The target is a LytR C-terminal domain-containing protein from Ignavibacteria: MSYNLYSKLLPFNSGNKEIISTNSPTTKIQVEVLNGCGVSGIANRLTDFLREKSFDVVNMGNYRSFEIDNSIVIDRSGKLIYAQVIADSIGLNRSNIIQQINKEYLLDVTIILGNDYSQLVPLKKRS

The starting binder is a 117-residue nanobody: QVQLQESGGGLVQAGGSLRLSCKASGITSSINIMTWYRQAPGKERELVALILRDGIAATVDSVKGRFTISRDNVQNTVYLEMNNLKPEDTAVYYCNAGDSRRGVEYWGQGTQVTVSS

In silico complex, binder last:
């Protein structure tokens, strides 16, 4: 149940008060990772990296096309700085961030991996 | 438990500078993402900047080039250096720490920044 964000912004005068929420948006940056290049396992590899950095990958899947040339980071929630730190963390230029706000997605950032995936920091290594 | 203590706020002329500090104490081992928010009177609390433990950081466009977030992992302290302050920067500034392992967050009590025109 999505209790409105309002209750998380209401701790007036109680700065030491612990806000108990198992799924608070402010404690986790919620991410979706989509394979847009058709390389098997690539979304899983990125997901492992993101989880190590405390990002909350809530969905993995295939993009509707495997013809994406350049990886894209999409700001879904309007919190652009989340997309910016994700782009920096994976070594993607911030110019590859686009904003397509849709709060019904209930996530902050979508990453679409393109054919340039091997230039991204966590995916450069051969193993 | 994690406790956050903000300091460094105050009254400053437009064009001036302040440095806010947020010291984290307690069990901080699972804290990676730390964030500055601000809330002006009558407005919603808004993100200002965030920083990861490894130093990757970002600031919102409205303060880009004027505010810099940094952290000292030895002192468990996050800083917000605010330059070229404007009256619209007047707000209570709050530090936030997310504990991703427990799914909870911690807030400081806030520090007032007032920028006179």
């Amino acid at each position: 149940m999505s209790y409105n964000l309002y209750s998380k912004l209401l701790p007036f005068n109680s700065g030491n008060k612990e806000i108990i929420s198992t799924n608070s948006p402010t404690t986790k940056i919620q991410v979706e990772v989509l394979n847009g290049c058709g390389v098997s396992g690539i979304a899983n590899r990125l997901t492992d990296f993101l989880r190590e950095k405390s990002f909350d990958v809530v969905n993995m899947g295939n993009y509707r096309s495997f013809e994406i040339d350049n990886s894209i980071v999409i700001d879904r929630s309007g919190k652009l700085i989340y997309a910016q730190v994700i782009a920096d963390s994976i070594g993607l230029n911030r110019s590859n961030i686009i904003q397509q706000i849709n709060k019904e997605y209930l996530l902050d950032v979508t990453i679409i991996l393109g054919n340039d995936y091997s230039q991204l920091v966590p995916l450069k290594k051969r193993s | 438990q994690v406790q956050l203590q903000e300091s460094g706020g105050g009254l400053v002329q437009a064009g001036g500078s302040l440095r806010l500090s947020c010291k984290a104490s307690g069990i901080t081992s699972s804290i990676n993402i730390m964030t500055w928010y601000r809330q002006a009177p009558g407005k919603e609390r808004e993100l200002v900047a965030l920083i990861l433990r490894d130093g990757i950081a970002a600031t919102v466009d409205s303060v880009k080039g004027r505010f810099t977030i940094s952290r000292d992992n030895v002192q468990n302290t996050v800083y917000l250096e605010m330059n070229n302050l404007k009256p619209e920067d007047t707000a209570v500034y709050y530090c936030n720490a997310g504990d991703s392992r427990r799914g909870v967050e911690y807030w400081g009590q806030g520090t007032q920044v007032t920028v006179s025109s």

The site spans a target helix from Ile81 to Ser89, a patch around Lys53, Ser54 and Phe55, and a loop from Ser24 to Ile29. The nanobody covers the helix with CDR2 and nearby framework residues, meets the patch with all three CDRs, and reaches the loop mainly through CDR3. Numbering runs sequentially along each chain, not by an antibody scheme.

Every structure and binding outcome here is a computed prediction, not a measurement. Each variant is built on and compared with the template, the best design so far.

## Variant 1: positions 58, 100 and 104

Taken as a set, p.Ala58Leu/p.Ser100Leu/p.Val104Gln appears to strongly disfavor predicted binding. In the template, Ala58 rests against target Ile81, Ser100 hydrogen-bonds to target Ser54, and Val104 has no stable partner. The variant cannot be placed reliably, perhaps because leucine crowds Ile81 or cannot replace the serine hydroxyl.

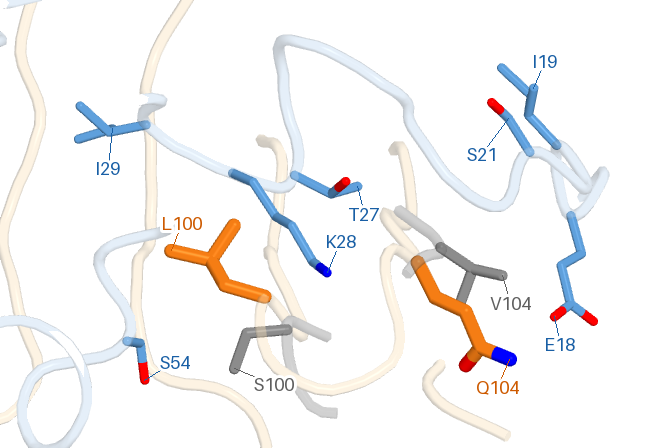
Edits p.Ser100Leu/p.Val104Gln overlaid on the template's pose near target Lys28 and Ser54, with old side chains gray, new ones orange and target residues blue. Dashes in these pictures mark polar contacts in a single prediction; only those that persist from model to model count as bonds in the text.

## Variant 2: positions 32, 52 and 104

Think of p.Asn32Ser/p.Leu52Glu/p.Val104Ser as a large downgrade to predicted binding. The template's Asn32 hydrogen-bonds to the backbone of target Lys53, and Leu52 lies against target Phe55. A charge beside that aromatic ring could be costly, but no dependable complex emerges to show it.

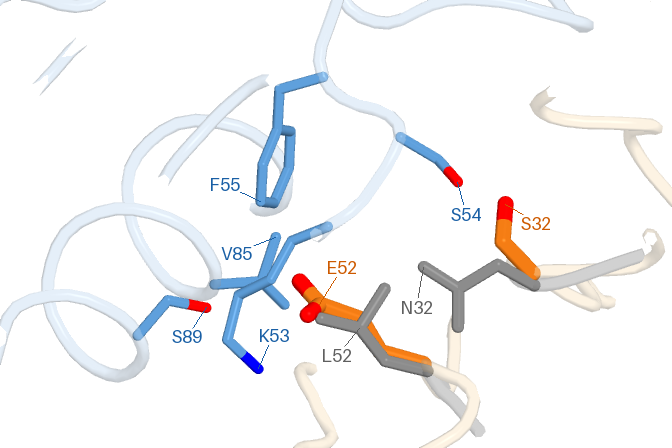
Edits p.Asn32Ser/p.Leu52Glu overlaid on the template's pose near target Lys53, Ser54 and Phe55.

## Variant 3: positions 52, 96 and 104

For the p.Leu52Ile/p.Asn96Ser/p.Val104Trp variant, modelled binding deteriorates sharply. Its position on the target is uncertain. Isoleucine branches closer to the backbone than leucine and may fit target Phe55 poorly, though changing Asn96, which grazes target Thr26, or adding a bulky tryptophan could also matter.

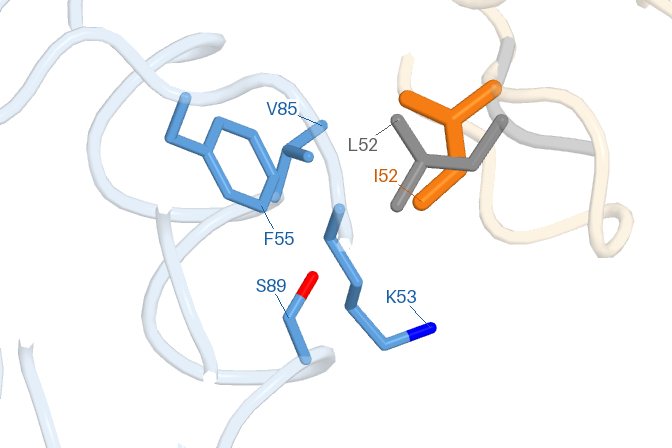
Edit p.Leu52Ile near target Phe55 and Val85.

## Variant 4: position 103

Taken on its own, p.Gly103Lys appears roughly neutral for predicted binding, so the template stays. Gly103 in CDR3 only brushes target Lys28. The new lysine brings a like charge close to it and the pose shifts, but flexible side chains may soften the repulsion.

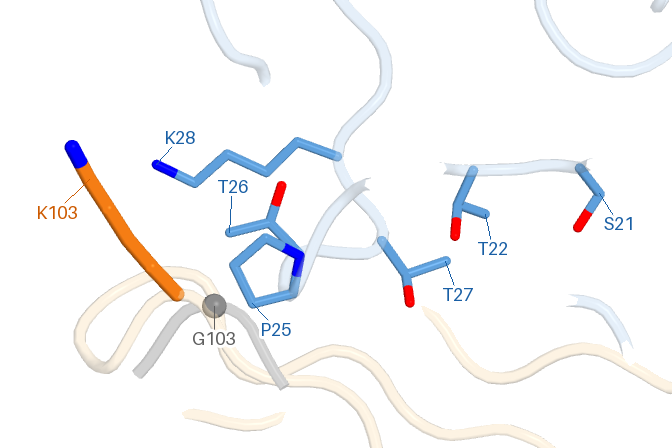
Edit p.Gly103Lys near target Pro25 and Lys28.

## Variant 5: position 103 again

Think of p.Gly103Tyr as a downgrade to computed binding. The tyrosine leans on target Lys28, the nanobody shifts, and its Leu52 gains contact with target Val85. These added contacts do not explain the decline.

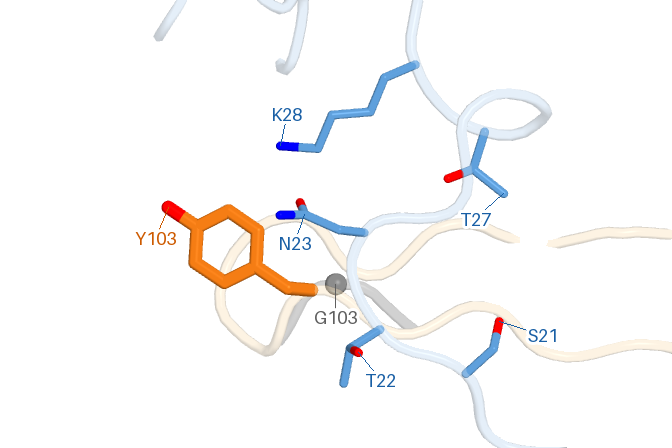
Edit p.Gly103Tyr near target Thr22 and Lys28.

## Variant 6: positions 96, 103 and 106

For the p.Asn96Arg/p.Gly103Ala/p.Tyr106Phe variant, binding is expected to weaken greatly. The original CDR3 residues make faint contact at most, and the variant finds no convincing placement. One possibility is that a long, charged arginine does not fit beside target Thr26.

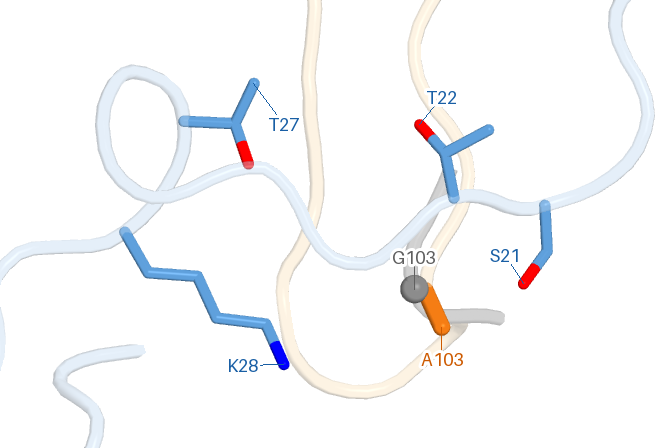
Edit p.Gly103Ala near target Thr27 and Lys28.

## Variant 7: position 32

By itself, p.Asn32Gly appears to favor predicted binding, and it becomes the template. This CDR1 position loses its hydrogen bond to the target Lys53 backbone and now only skims Ser54. The lost contacts cannot explain the gain, but the pose shifts, and glycine's flexibility may allow a better overall fit.

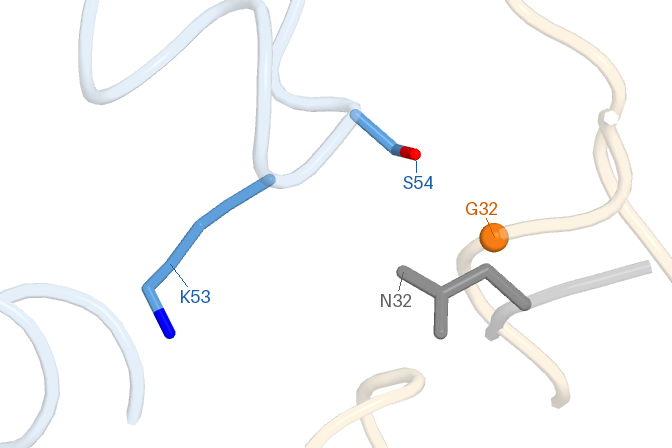
Edit p.Asn32Gly near target Lys53 and Ser54.

## Variant 8: positions 50, 98 and 105

Think of p.Leu50Ile/p.Gly98Leu/p.Glu105Asp as a major downgrade to modelled binding. In the template, Leu50 covers target Ile81, Tyr82 and Val85, Glu105 hydrogen-bonds to target Thr27, and Gly98 has no lasting contact. With no reliable structure the cause is unclear, though position 98 changes most in size.

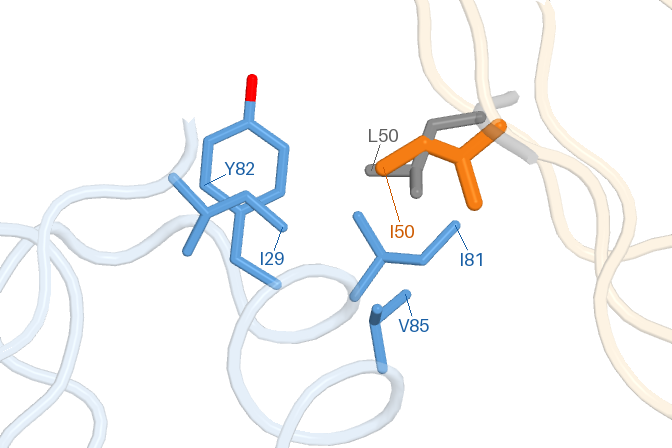
Edit p.Leu50Ile near target Ile81, Tyr82 and Val85.

## Variant 9: positions 32, 50 and 105

For the p.Gly32Asn/p.Leu50Ile/p.Glu105Asp variant, predicted binding improves, and all three edits carry forward. Asn32 returns with its bond to the target Lys53 backbone, and Ile50 keeps leucine's partners on the helix. Asp105 hydrogen-bonds to both the backbone and side chain of target Thr27, suggesting that the shorter acid suits this loop.

Elsewhere, binder Ala57 and Ser100 regain hydrogen bonds to target Arg94 and Ser54, respectively. No single edit can take the credit.

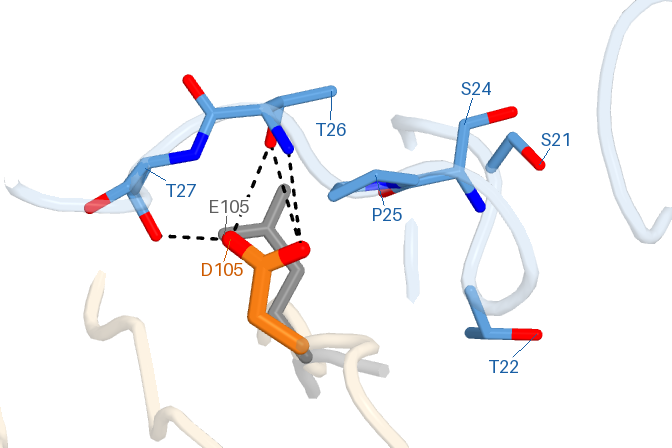
Edit p.Glu105Asp near target Thr26 and Thr27.

## Variant 10: position 98

Taken on its own, p.Gly98Leu appears to strongly disfavor computed binding. The glycine has no consistent target partner, yet replacing it leaves no trustworthy pose. In this template, CDR3 may need the space or backbone freedom that glycine provides.

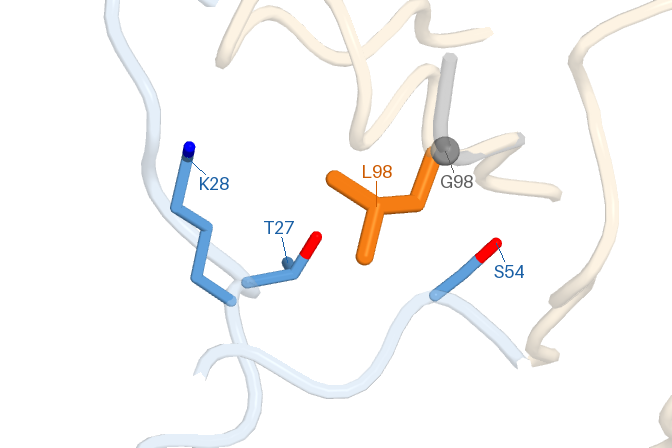
Edit p.Gly98Leu overlaid on the template's pose near target Thr27, Lys28 and Ser54.

## Variant 11: position 104

Think of p.Val104Leu as a roughly neutral edit for predicted binding, and one that is not kept. Valine grazes target Thr22, while the longer leucine settles against Thr22 and Asn23. Extra contact at this polar edge seems to be worth little.

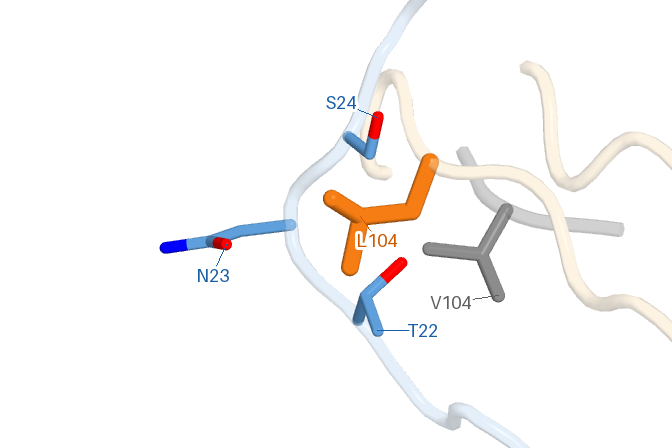
Edit p.Val104Leu near target Thr22, Asn23 and Ser24.

## Variant 12: positions 33, 54 and 104

For the p.Ile33Val/p.Asp54Glu/p.Val104Ser variant, modelled binding falls steeply. Binder Glu54 preserves the salt bridge to target Lys53, but the smaller Val33 loosens contact with target Ser54, and Ser104 loses touch with Thr22. The nanobody shifts, separating its Ile50, Ala57 and Val60 from target Val85, Arg94 and Ile81, respectively. That wider loosening may explain the drop.

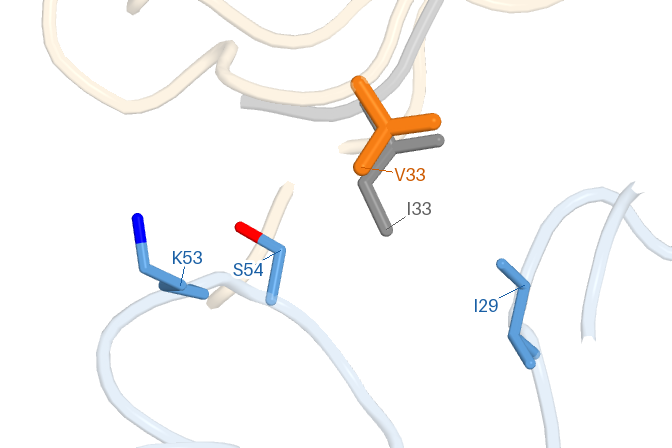
Edit p.Ile33Val near target Ile29, Lys53 and Ser54.

## Variant 13: positions 50, 105 and 106

Taken together, p.Ile50Val/p.Asp105Gly/p.Tyr106Arg appears to disfavor predicted binding. Val50 reaches only Ile81 on the target helix, Gly105 gives up the hydrogen bonds to target Thr27, and Arg106 loses tyrosine's faint contact with target Glu18. In the altered pose, binder Ser100 also leaves Ser54. New contacts from binder Ile33 to Ile29 and binder Thr35 to Thr27 apparently do not compensate.

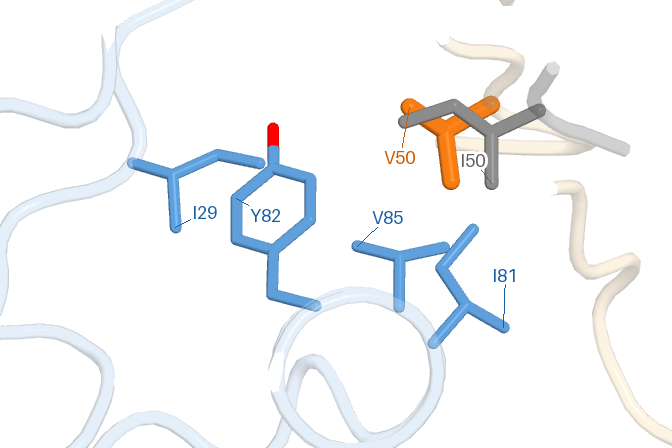
Edit p.Ile50Val near target Ile81, Tyr82 and Val85.

## Variant 14: position 33

Think of p.Ile33Leu as a severe downgrade to expected binding. This CDR1 side chain moves from target Ser54 to Thr27 as the pose changes. Binder Leu47 loses target Lys79, and Ser100 loses its bond to Ser54. Leucine and isoleucine are the same size, so branching probably matters here.

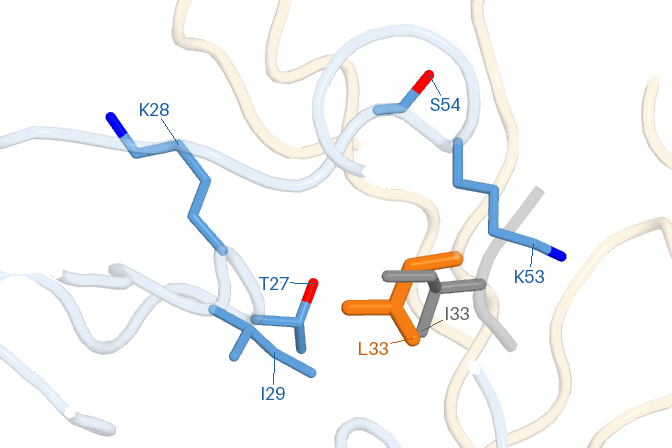
Edit p.Ile33Leu near target Thr27, Ile29 and Ser54.

## Variant 15: positions 98, 103 and 104

For the p.Gly98Leu/p.Gly103Lys/p.Val104Thr variant, predicted binding improves greatly, making this the template. Where glycine had no partner, Leu98 nestles against target Pro25 and Lys28, whose ring and long carbon chain offer nonpolar surface. Positions 103 and 104 trade light contacts with target Lys28 and Thr22 for light contacts with Pro25. Binder Ile33 gains Phe55, and Asp105 gains Pro25.

Alone, p.Gly98Leu is very damaging, and p.Gly103Lys is neutral on the starting design. The neighboring edits may reshape CDR3 so that leucine fits, but the gain belongs to the combination.

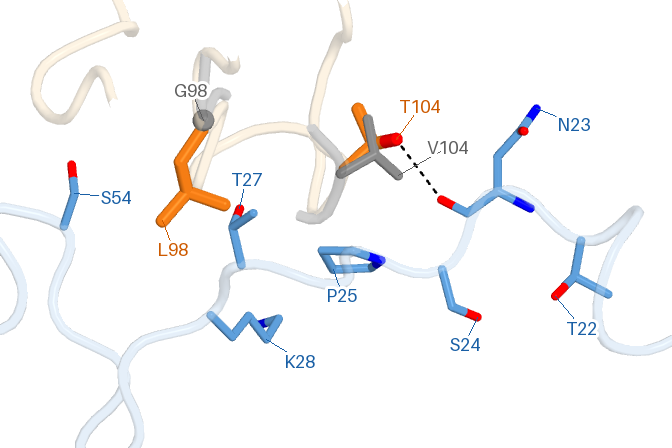
Edits p.Gly98Leu/p.Val104Thr near target Thr22, Pro25 and Lys28.

## Variant 16: positions 30, 52 and 104

As a group, p.Ser30Val/p.Leu52Ile/p.Thr104Arg appears to heavily disfavor modelled binding. Ile52 keeps target Val85 but loses Phe55, while Val30 and Arg104 find no stable partners. The nanobody moves, its Asn32 swaps the bond to target Lys53 for bonds to Glu52 and Ser54, and its Asp105 loses Pro25 and the Thr26 backbone. As in variant 3, isoleucine at 52 is a suspect, though never tested alone.

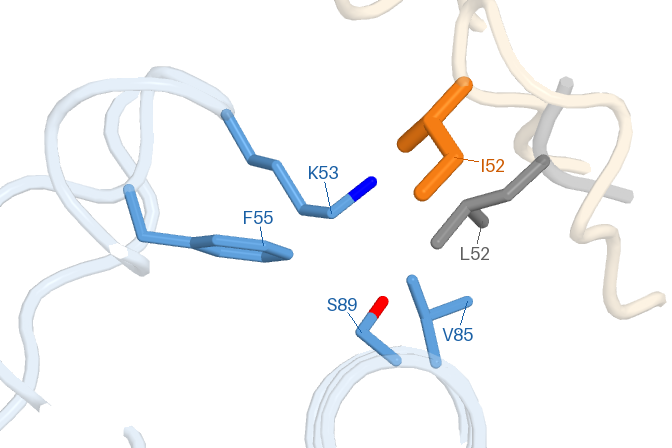
Edit p.Leu52Ile near target Lys53, Phe55 and Val85.

## Variant 17: positions 30, 57 and 100

Think of p.Ser30Ala/p.Ala57Asp/p.Ser100Ala as a large downgrade to computed binding. No credible complex results, and Ala100 lacks the hydroxyl that bonds to target Ser54. Binder Ala57 meets target Arg94 through its backbone, so an acidic side chain there need not add a salt bridge.

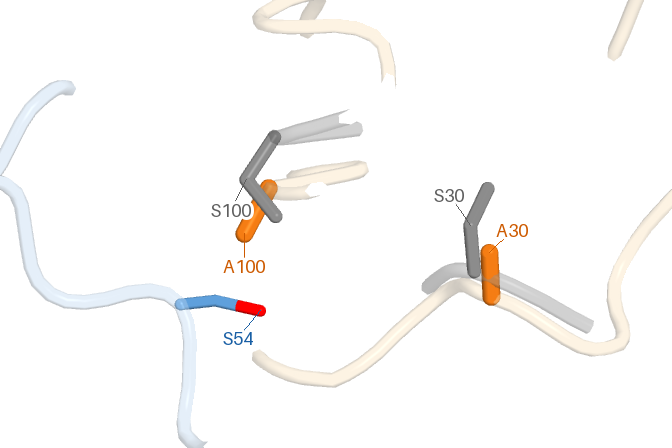
Edits p.Ser30Ala/p.Ser100Ala overlaid on the template's pose, with target Ser54.

## Variant 18: positions 33, 52 and 96

For the p.Ile33Leu/p.Leu52Asn/p.Asn96Asp variant, binding is predicted to deteriorate badly. The pose is unresolved, and each edit alters a contact: Ile33 and Leu52 both touch target Phe55, while Asn96 hydrogen-bonds to target Thr27. Leu33 is harmful alone in variant 14, and a polar residue at 52 may add to the cost.

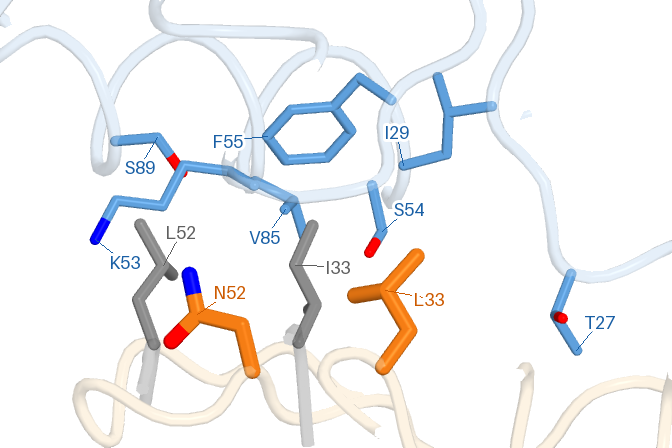
Edits p.Ile33Leu/p.Leu52Asn near target Ile29, Phe55 and Val85.

## What this target wants

The best design is variant 15, which carries p.Leu50Ile/p.Gly98Leu/p.Gly103Lys/p.Val104Thr/p.Glu105Asp. Its interface is confidently modelled, and its predicted binding is far better than that of the starting nanobody.

Its sequence is: QVQLQESGGGLVQAGGSLRLSCKASGITSSINIMTWYRQAPGKERELVAIILRDGIAATVDSVKGRFTISRDNVQNTVYLEMNNLKPEDTAVYYCNALDSRRKTDYWGQGTQVTVSS

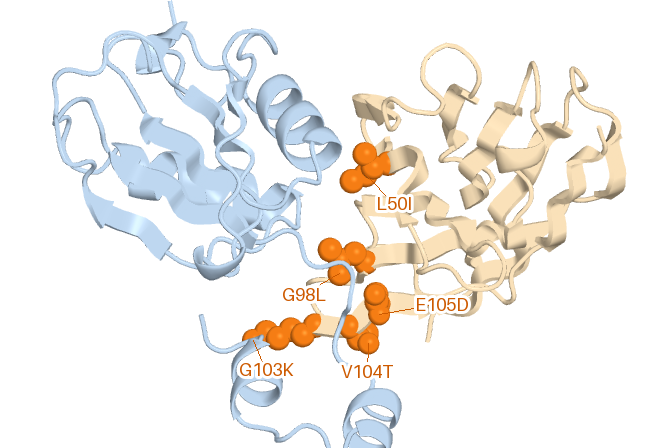
The whole final complex, with the target pale blue, the binder pale orange and side chains that differ from the start as orange spheres.

The predictions favor a nonpolar surface over target Ile81, Tyr82 and Val85, supplied by binder Leu47, Ile50, Ile56, Ala58 and Val60. Around target Phe55, shape seems to matter, with isoleucine preferred at binder position 33 and probably leucine at 52. Polar contacts border this core: binder Asp54 and Asn32 hold target Lys53 by its charge and backbone, the Ser100 hydroxyl meets Ser54, and the Ala57 backbone meets Arg94. Position 32 has some freedom, since glycine is also tolerated.

At the target loop, the favored design offers hydrogen-bonding side chains, Asp105 to Thr26 and Thr27 and Asn96 to Thr27, with framework Tyr37 and Trp107 also against Thr27. Leu98 adds nonpolar contact with Pro25 and Lys28, but is favored only in the company of Lys103 and Thr104.

The predictions argue against leucine at 33, tyrosine at 103 and leucine at 98 on its own. More tentatively, because these edits come in groups, they discourage polar residues at 52, a smaller side chain at 50, and removing the hydrogen-bonding groups at 100 or 105.